Researcher: One arginine on a strand of the target meets four binder residues, through a salt bridge, packing and hydrogen bonds. The target is a ferrous iron transporter FeoA-like domain-containing protein, and the design is a 94-residue minibinder.

Target: MTSIQLPTLQSPSTAAARTTCALNACPAGTRVTVVDIECSGDEACRLRSLGFCEGTSVNVIDARDAMLLEVRGTRIALGSALTAGITVRPANARA

Starting binder: DIFNRYAMEIFNEAEEVLKDPSWAIEITERKKRIRLSIYSGFLRKMSKKQKKKLKKILDRYAEKIRKNVPVKEKKEVEEDEEGDRLYIDLLKEN

In silico complex, binder last:
């Protein structure tokens, strides 16, 4: 076991690893990465068939009651019950 | 982008038919084909009346796309073998 003291007071961006949210909380115009699917087995299978697997990149095009998403060039509209069950990590796109 | 608009419009119309939270609308464009799909985990248990309504929605929006994209042939709405998707293909003109 190795204990290493951090060299600076500046917090690393490691806190971003804990910055997950439900897909239905993501604003339009963002890109996110799928972290987990918390739906039932039948719903999880369907979401995976649509391309929502861990590590998949998803573009949020519109984010109202239903969300319009793009996954690998395909447009997918999902209801809030499904998007609430998908945990994502928002991309840190601020330049 | 008409695909973005139509995907959301199809969703809104289908929502009045589908109360089940486990459904999705998919529009896929490829070089030779455009496919519109409705996925639902309860498709096999839906009444014929509900399926007919969904089929009419898909057919109507396929026709709208055909008016905006050069399409050689609009196919019929089909149900996949697993029974969890209704879809319609538009064969693009090339």
């Amino acid at each position: 076991m190795t204990s290493i003291q951090l060299p600076t007071l500046q917090s690393p961006s490691t806190a971003a690893a804990r910055t997950t949210c439900a897909l239905n909380a993501c604003p339009a115009g963002t890109r996110v990465t799928v972290v987990d699917i918390e739906c039932s087995g039948d719903e999880a299978c369907r979401l995976r068939s649509l391309g929502f697997c861990e590590g998949t990149s998803v573009n949020v095009i519109d984010a109202r009651d239903a969300m319009l998403l793009e996954v690998r060039g395909t447009r997918i509209a999902l209801g809030s019950a499904l998007t609430a069950g998908i945990t994502v990590r928002p991309a840190n796109a601020r330049a | 982008d008409i695909f973005n608009r139509y995907a959301m419009e199809i969703f809104n119309e289908a929502e009045e038919v589908l109360k089940d939270p486990s459904w999705a609308i998919e529009i896929t464009e490829r070089k030779k084909r455009i496919r519109l799909s409705i996925y639902s985990g309860f498709l096999r248990k839906m009444s014929k009346k509900q399926k007919k309504k969904l089929k009419k929605i898909l057919d109507r929006y396929a026709e709208k796309i055909r008016k905006n994209v050069p399409v050689k042939e609009k196919k019929e709405v089909e149900e996949d073998e697993e029974g969890d998707r209704l879809y319609i293909d538009l064969l693009k003109e090339n």

Modeller: That arginine is R75. All structures and binding outcomes here are computed, with no experimental measurements behind them. The binder's first strand pairs with target R75 and A77, while its first helix lies against target A66, L68 and their neighbours.

Researcher: Binder A7, in that helix, grazes target L68 and A77, and A24, in the first strand, grazes target L50, A77 and L78. Would A7I/A24L be a step backward?

Modeller: No, the prediction is more like standing still. I7 rests against target L68, R75, I76 and A77, and L24 against L50, L78 and L82. Binder P21 and W23 gain backbone hydrogen bonds to target A81 and G79. The added contacts bring no clear benefit, so the start remains our reference, the design to beat.

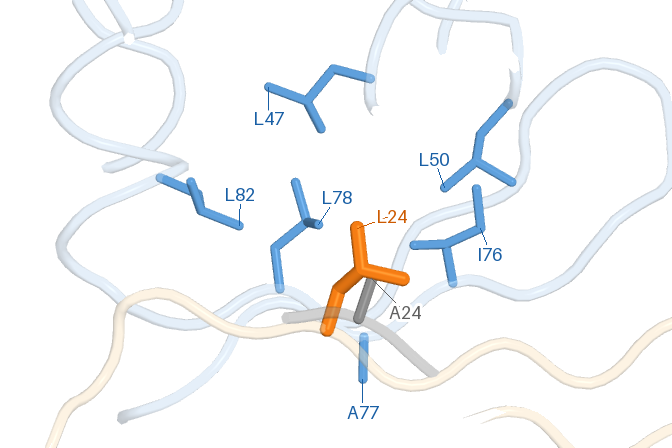
A24L near target L50, L78 and L82, with the old side chain gray, the new one orange and target residues blue. These views use one predicted model apiece and draw its polar contacts as dashes; the text goes by what most predictions agree on, which may be fewer bonds.

Researcher: Binder strand residue T28 hydrogen-bonds to target T74, and loop residue D84 brushes target R46. What happens to affinity with T28E/D84G?

Modeller: Predicted affinity rises, and this mutant becomes the reference. E28 only skims T74, and G84 makes no consistent contact. The contacts don't explain the gain, and neither swap can be credited alone.

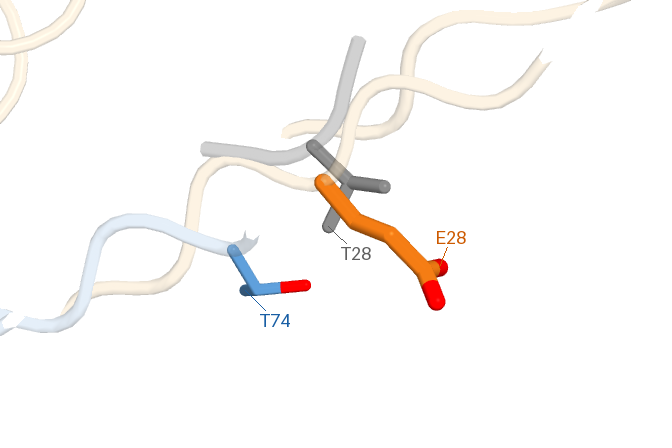
T28E beside target T74.

Researcher: Binder F3, in the first helix, leans on target R75. With F3Y, does the binder hold on any differently?

Modeller: Not really; the modelled hold is about the same, and F3 stays. Tyrosine also lies against R75, suggesting that either ring serves and the hydroxyl adds little.

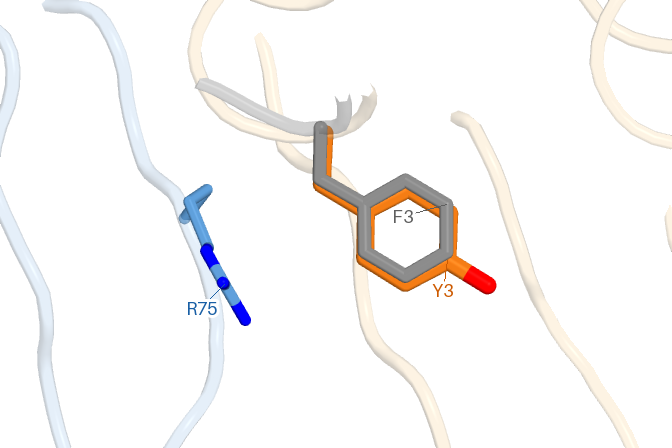
F3Y beside target R75.

Researcher: Binder I27 pairs its backbone with that of target R75. Is the I27Q mutant a stronger binder than the reference?

Modeller: No, it is predicted to be far weaker. The backbone bond survives, and binder F3 and M8 pick up target I76 and R64, but binder N4 loses its packing with target I61 and its hydrogen bond to R75. A branched, nonpolar isoleucine may help set the strand and helix in place in a way glutamine cannot.

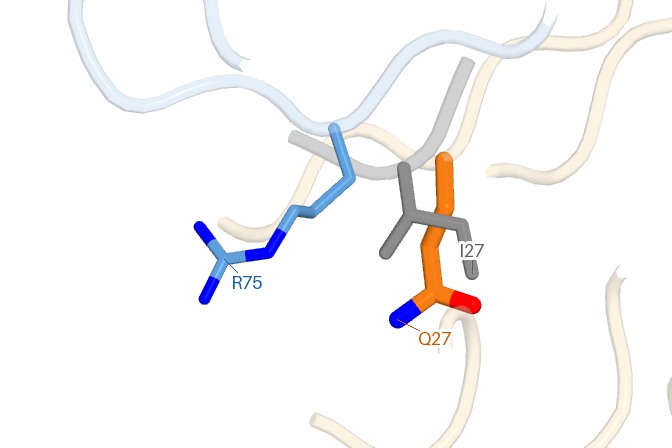
I27Q beside target R75.

Researcher: Binder E28 just reaches target T74. Before I put E28S on the order sheet, does it hurt binding?

Modeller: No, it's essentially neutral in the predictions, so the reference keeps E28. Serine sits more closely against T74, and the tie suggests that a negative charge isn't needed here.

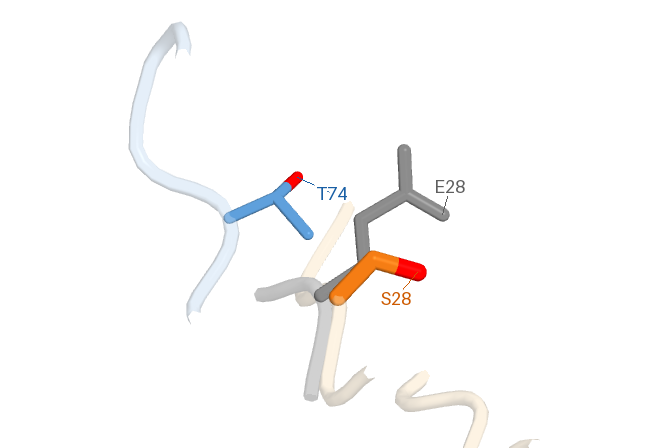
E28S beside target T74.

Researcher: Binder helix residue M8 rests on target L68, and loop residue P21 on target A81. Would M8F/P21M be a step backward?

Modeller: Yes, predicted binding worsens sharply. The mutant has no reliable placement on the target, so its contacts can't be read. A rigid ring may fit poorly where methionine bends, or losing proline may loosen the loop; the two effects can't be separated.

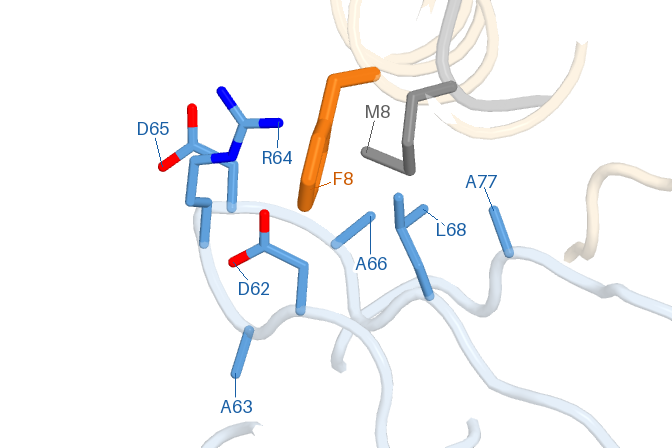
M8F with target residues including R64, A66, L68 and A77.

Researcher: Binder M8 meets target L68, while strand residue I25 both packs against target A77 and pairs with its backbone. What happens to affinity with M8V/I25W?

Modeller: Computed affinity falls steeply. V8 only grazes target D62 and L68, although binder A7 now meets L68. W25 keeps both contacts with A77. Valine may be too short and a poorer helix former, or tryptophan too bulky, and either swap could carry the loss.

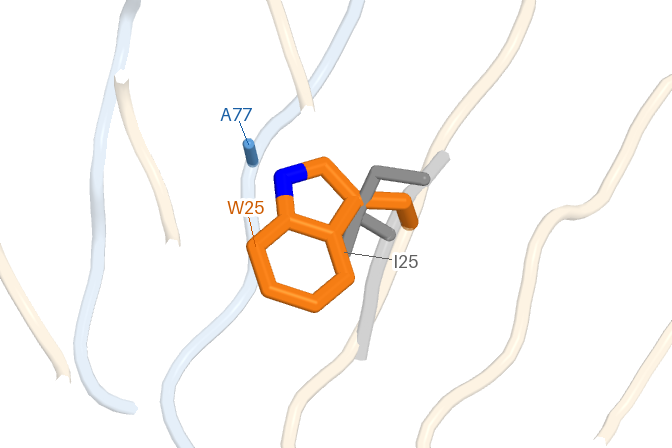
I25W beside target A77.

Researcher: On the same binder strand, E26 lies against target L50 and T74. Does E26R change the hold?

Modeller: Not really; it is predicted to hold much as before. R26 hydrogen-bonds to the backbone of target S49 and contacts L50 and I76, but also approaches target R72. Repulsion between the positive charges may offset the new bond. E26 stays.

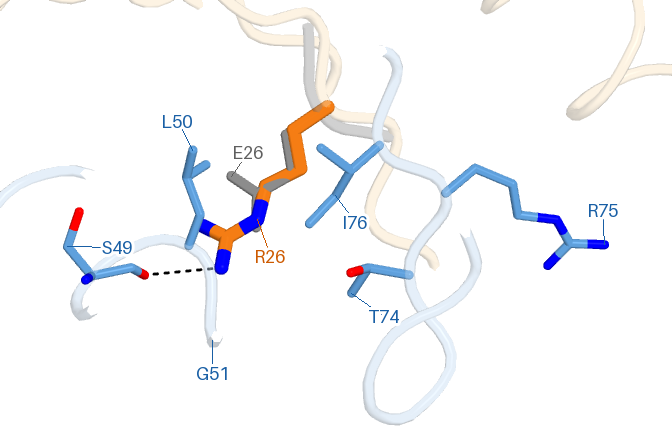
E26R with target residues including S49, L50, T74 and I76.

Researcher: Back to binder I27 and its backbone bond with target R75. Is I27E stronger than the reference?

Modeller: No, far weaker by prediction, even though E27 keeps that bond and adds a salt bridge to R75. Both polar replacements fare badly, which suggests that isoleucine's nonpolar bulk or strand preference is worth more than a charge pair.

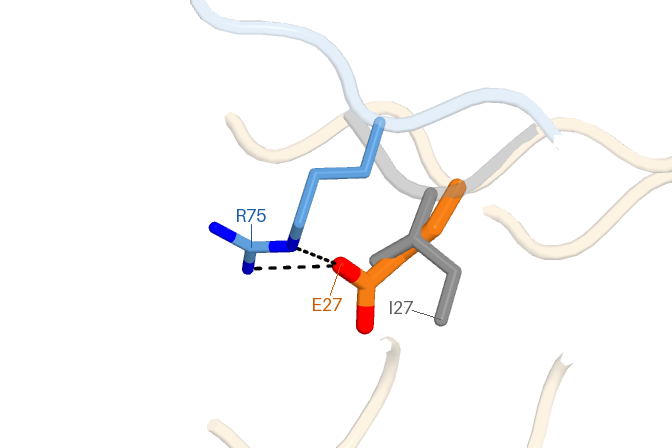
I27E beside target R75.

Researcher: Y39, on the binder's second strand, sits against target R46 and L50. Before I order Y39F, does it hurt binding?

Modeller: No, the computed effect is essentially neutral. Phenylalanine keeps both contacts, so the hydroxyl looks dispensable. The reference is unchanged.

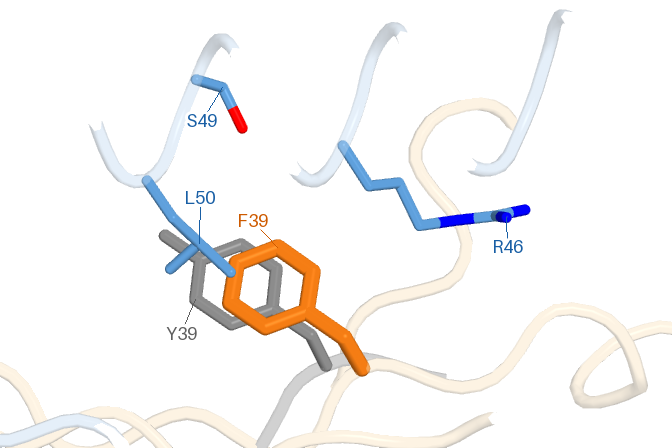
Y39F near target R46, S49 and L50.

Researcher: Binder D1, at the chain's tip, forms a salt bridge with target R75, and I25 has its two contacts with target A77. Would D1Y/I25A be a step backward?

Modeller: Yes, modelled binding worsens. Y1 hardly reaches R75, and A25 keeps only the backbone bond. The lost charge pair could be responsible, as could alanine's small size and weaker strand preference.

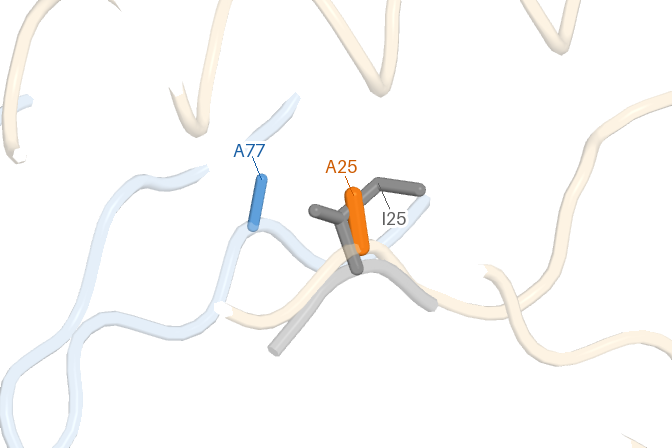
I25A beside target A77.

Researcher: With binder I25 on target A77, and binder Y39 on target R46 and L50, what happens to affinity with I25V/Y39F?

Modeller: Predicted affinity holds steady, and neither swap is kept. F39 retains its contacts, while V25 keeps the backbone bond but gives up packing against A77. That packing therefore seems dispensable, at least with a branched, strand-favoring residue here, and its loss alone is unlikely to explain the previous mutant.

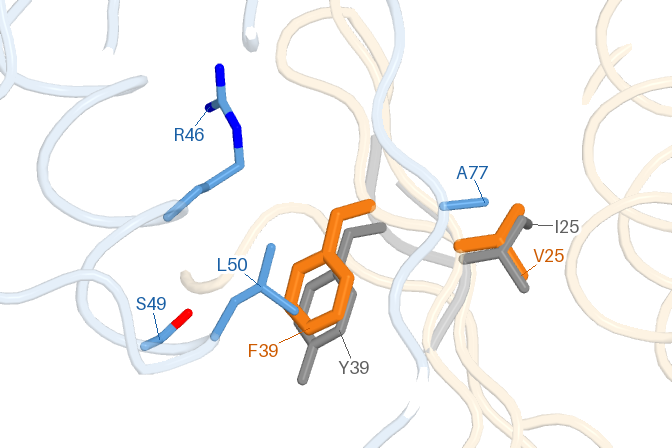
I25V/Y39F with target R46, S49, L50 and A77.

Researcher: Binder loop residue S22 lightly touches target E43 and L82. With S22R, does the binder hold on any differently?

Modeller: Yes, it is predicted to hold on better, and this becomes the reference. R22 forms a salt bridge with E43 and lies against target A81, while binder A24 settles onto target L78. Arginine probably supplies the reach and positive charge to engage an acid that serine only brushes.

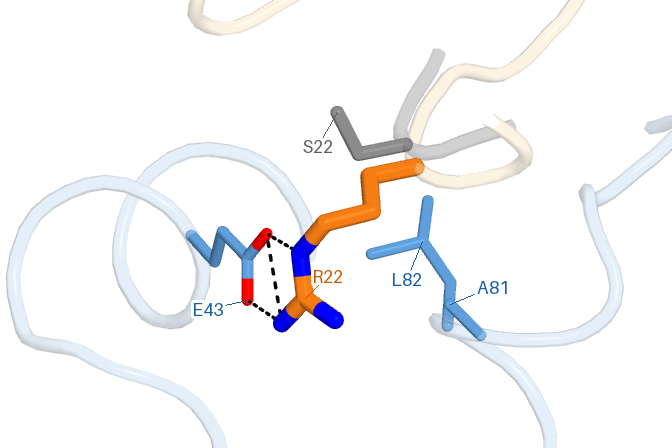
S22R near target E43, A81 and L82.

Researcher: Binder A24 now contacts target L78, and Y39 contacts target L50. Is A24Q/Y39F stronger than the reference?

Modeller: No, it is expected to bind far more weakly. Q24 presses against target L50, L78 and L82, and F39 against R46 and L50, but binder P21 and W23 lose their backbone bonds to target A81 and G79. Y39F alone is neutral in the earlier reference, so A24Q is the likely cause. Leucine is tolerated at 24 in the first mutant, which points to a polar amide among leucines as the trouble, more than size.

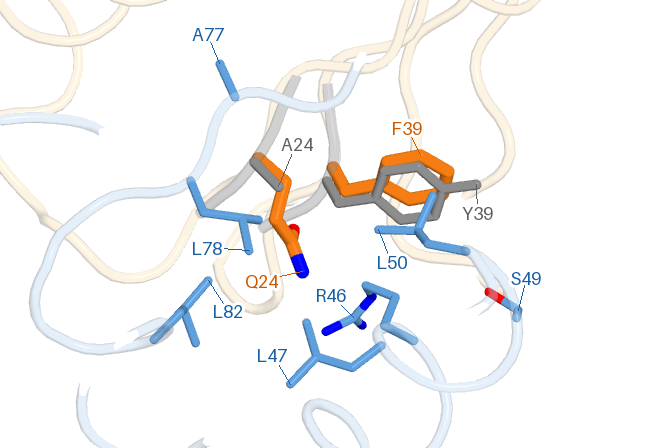
A24Q/Y39F with target residues including R46, L50, L78 and L82.

Researcher: In the binder's loops, W23 makes a backbone bond to target G79, and G84 skims target R46. Before I order W23T/G84D, does it hurt binding?

Modeller: No, it actually helps in the predictions, and the mutant becomes the reference. T23 keeps the backbone bond, and the restored D84 forms a salt bridge with R46. Binder P21 adds a backbone bond to target S80, and R22 adds packing with target E43 and L82, though A24 slips off target L78. A better-seated loop, the charge pair or both may help. Since an earlier improved mutant removes D84, aspartate isn't clearly the cause.

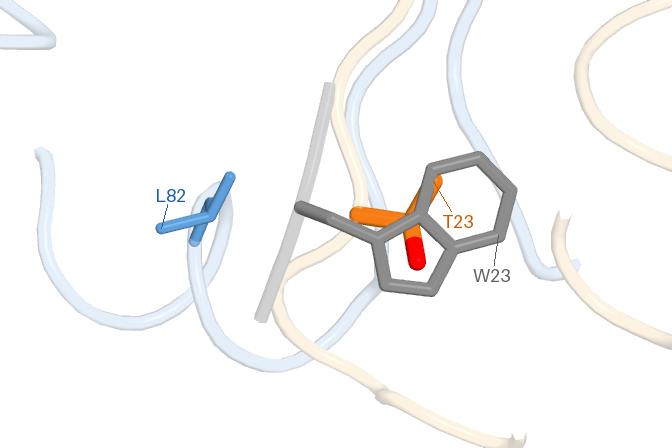
W23T beside target L82.

Researcher: Binder I25 still pairs with and rests on target A77, and E28 grazes target T74. Would I25M/E28Y be a step backward?

Modeller: Yes, predicted binding worsens. Both positions keep their contacts, binder I27 and F42 gain packing with target R75 and E43 respectively, and binder E29 gains a salt bridge to R75. The contacts don't account for the decline. Losing the branched side chain at 25 might, but Y28 could also contribute.

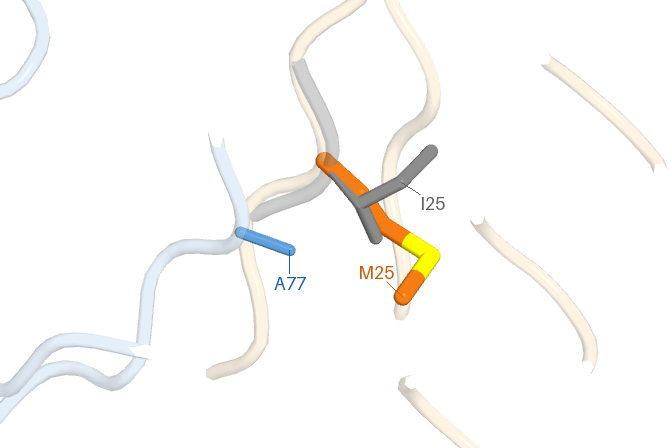
I25M beside target A77.

Researcher: Binder D1 forms a salt bridge with target R75. Binder R22 forms one with target E43 and lies against E43, A81 and L82. What happens to affinity with D1W/R22W?

Modeller: Computed affinity falls. W22 keeps the packing and W1 merely brushes R75, with both salt bridges gone. Aromatic bulk apparently can't replace the charge pairs, though their separate shares are unknown.

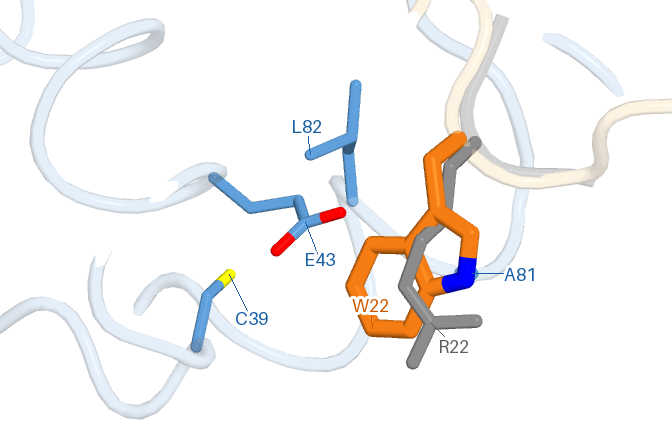
R22W near target C39, E43, A81 and L82.

Researcher: Which design comes out best overall?

Modeller: The W23T/G84D mutant, which is predicted to bind far better than the start and has a confidently modelled interface. With position 84 back to aspartate, its net swaps are S22R/W23T/T28E.

Final binder: DIFNRYAMEIFNEAEEVLKDPRTAIEIEERKKRIRLSIYSGFLRKMSKKQKKKLKKILDRYAEKIRKNVPVKEKKEVEEDEEGDRLYIDLLKEN

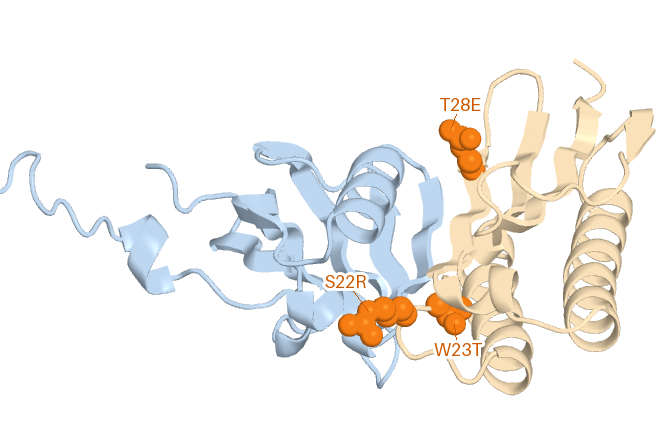
The final complex, with the target pale blue, the binder pale orange and side chains that differ from the start as orange spheres.

Researcher: So what does this target want from a binder?

Modeller: The predictions favor backbone pairing, from binder 25 and 27 to target A77 and R75, continued by binder 21 and 23 along target G79 to A81. The strand seems to prefer branched, nonpolar side chains: isoleucine at 27, and isoleucine or valine at 25. On the binder's helix, the best design keeps N4 at target R75, and M8 and F11 over the nonpolar patch around target A66, though none is varied alone. Phenylalanine and tyrosine both serve at binder 3 and 39, and positions 26 and 28 accept some other polar residues.

Around that core, the favored design matches charges, with binder R22 at target E43, D1 at target R75 and D84 at target R46. Only R22 is supported by a single swap. The predictions argue against glutamine or glutamate at binder 27, and probably glutamine at 24. Paired swaps also urge caution about replacing M8 or P21, or trading salt bridges for aromatic rings. Extra contacts alone are a poor guide, since several mutants gain them with no rise in predicted affinity.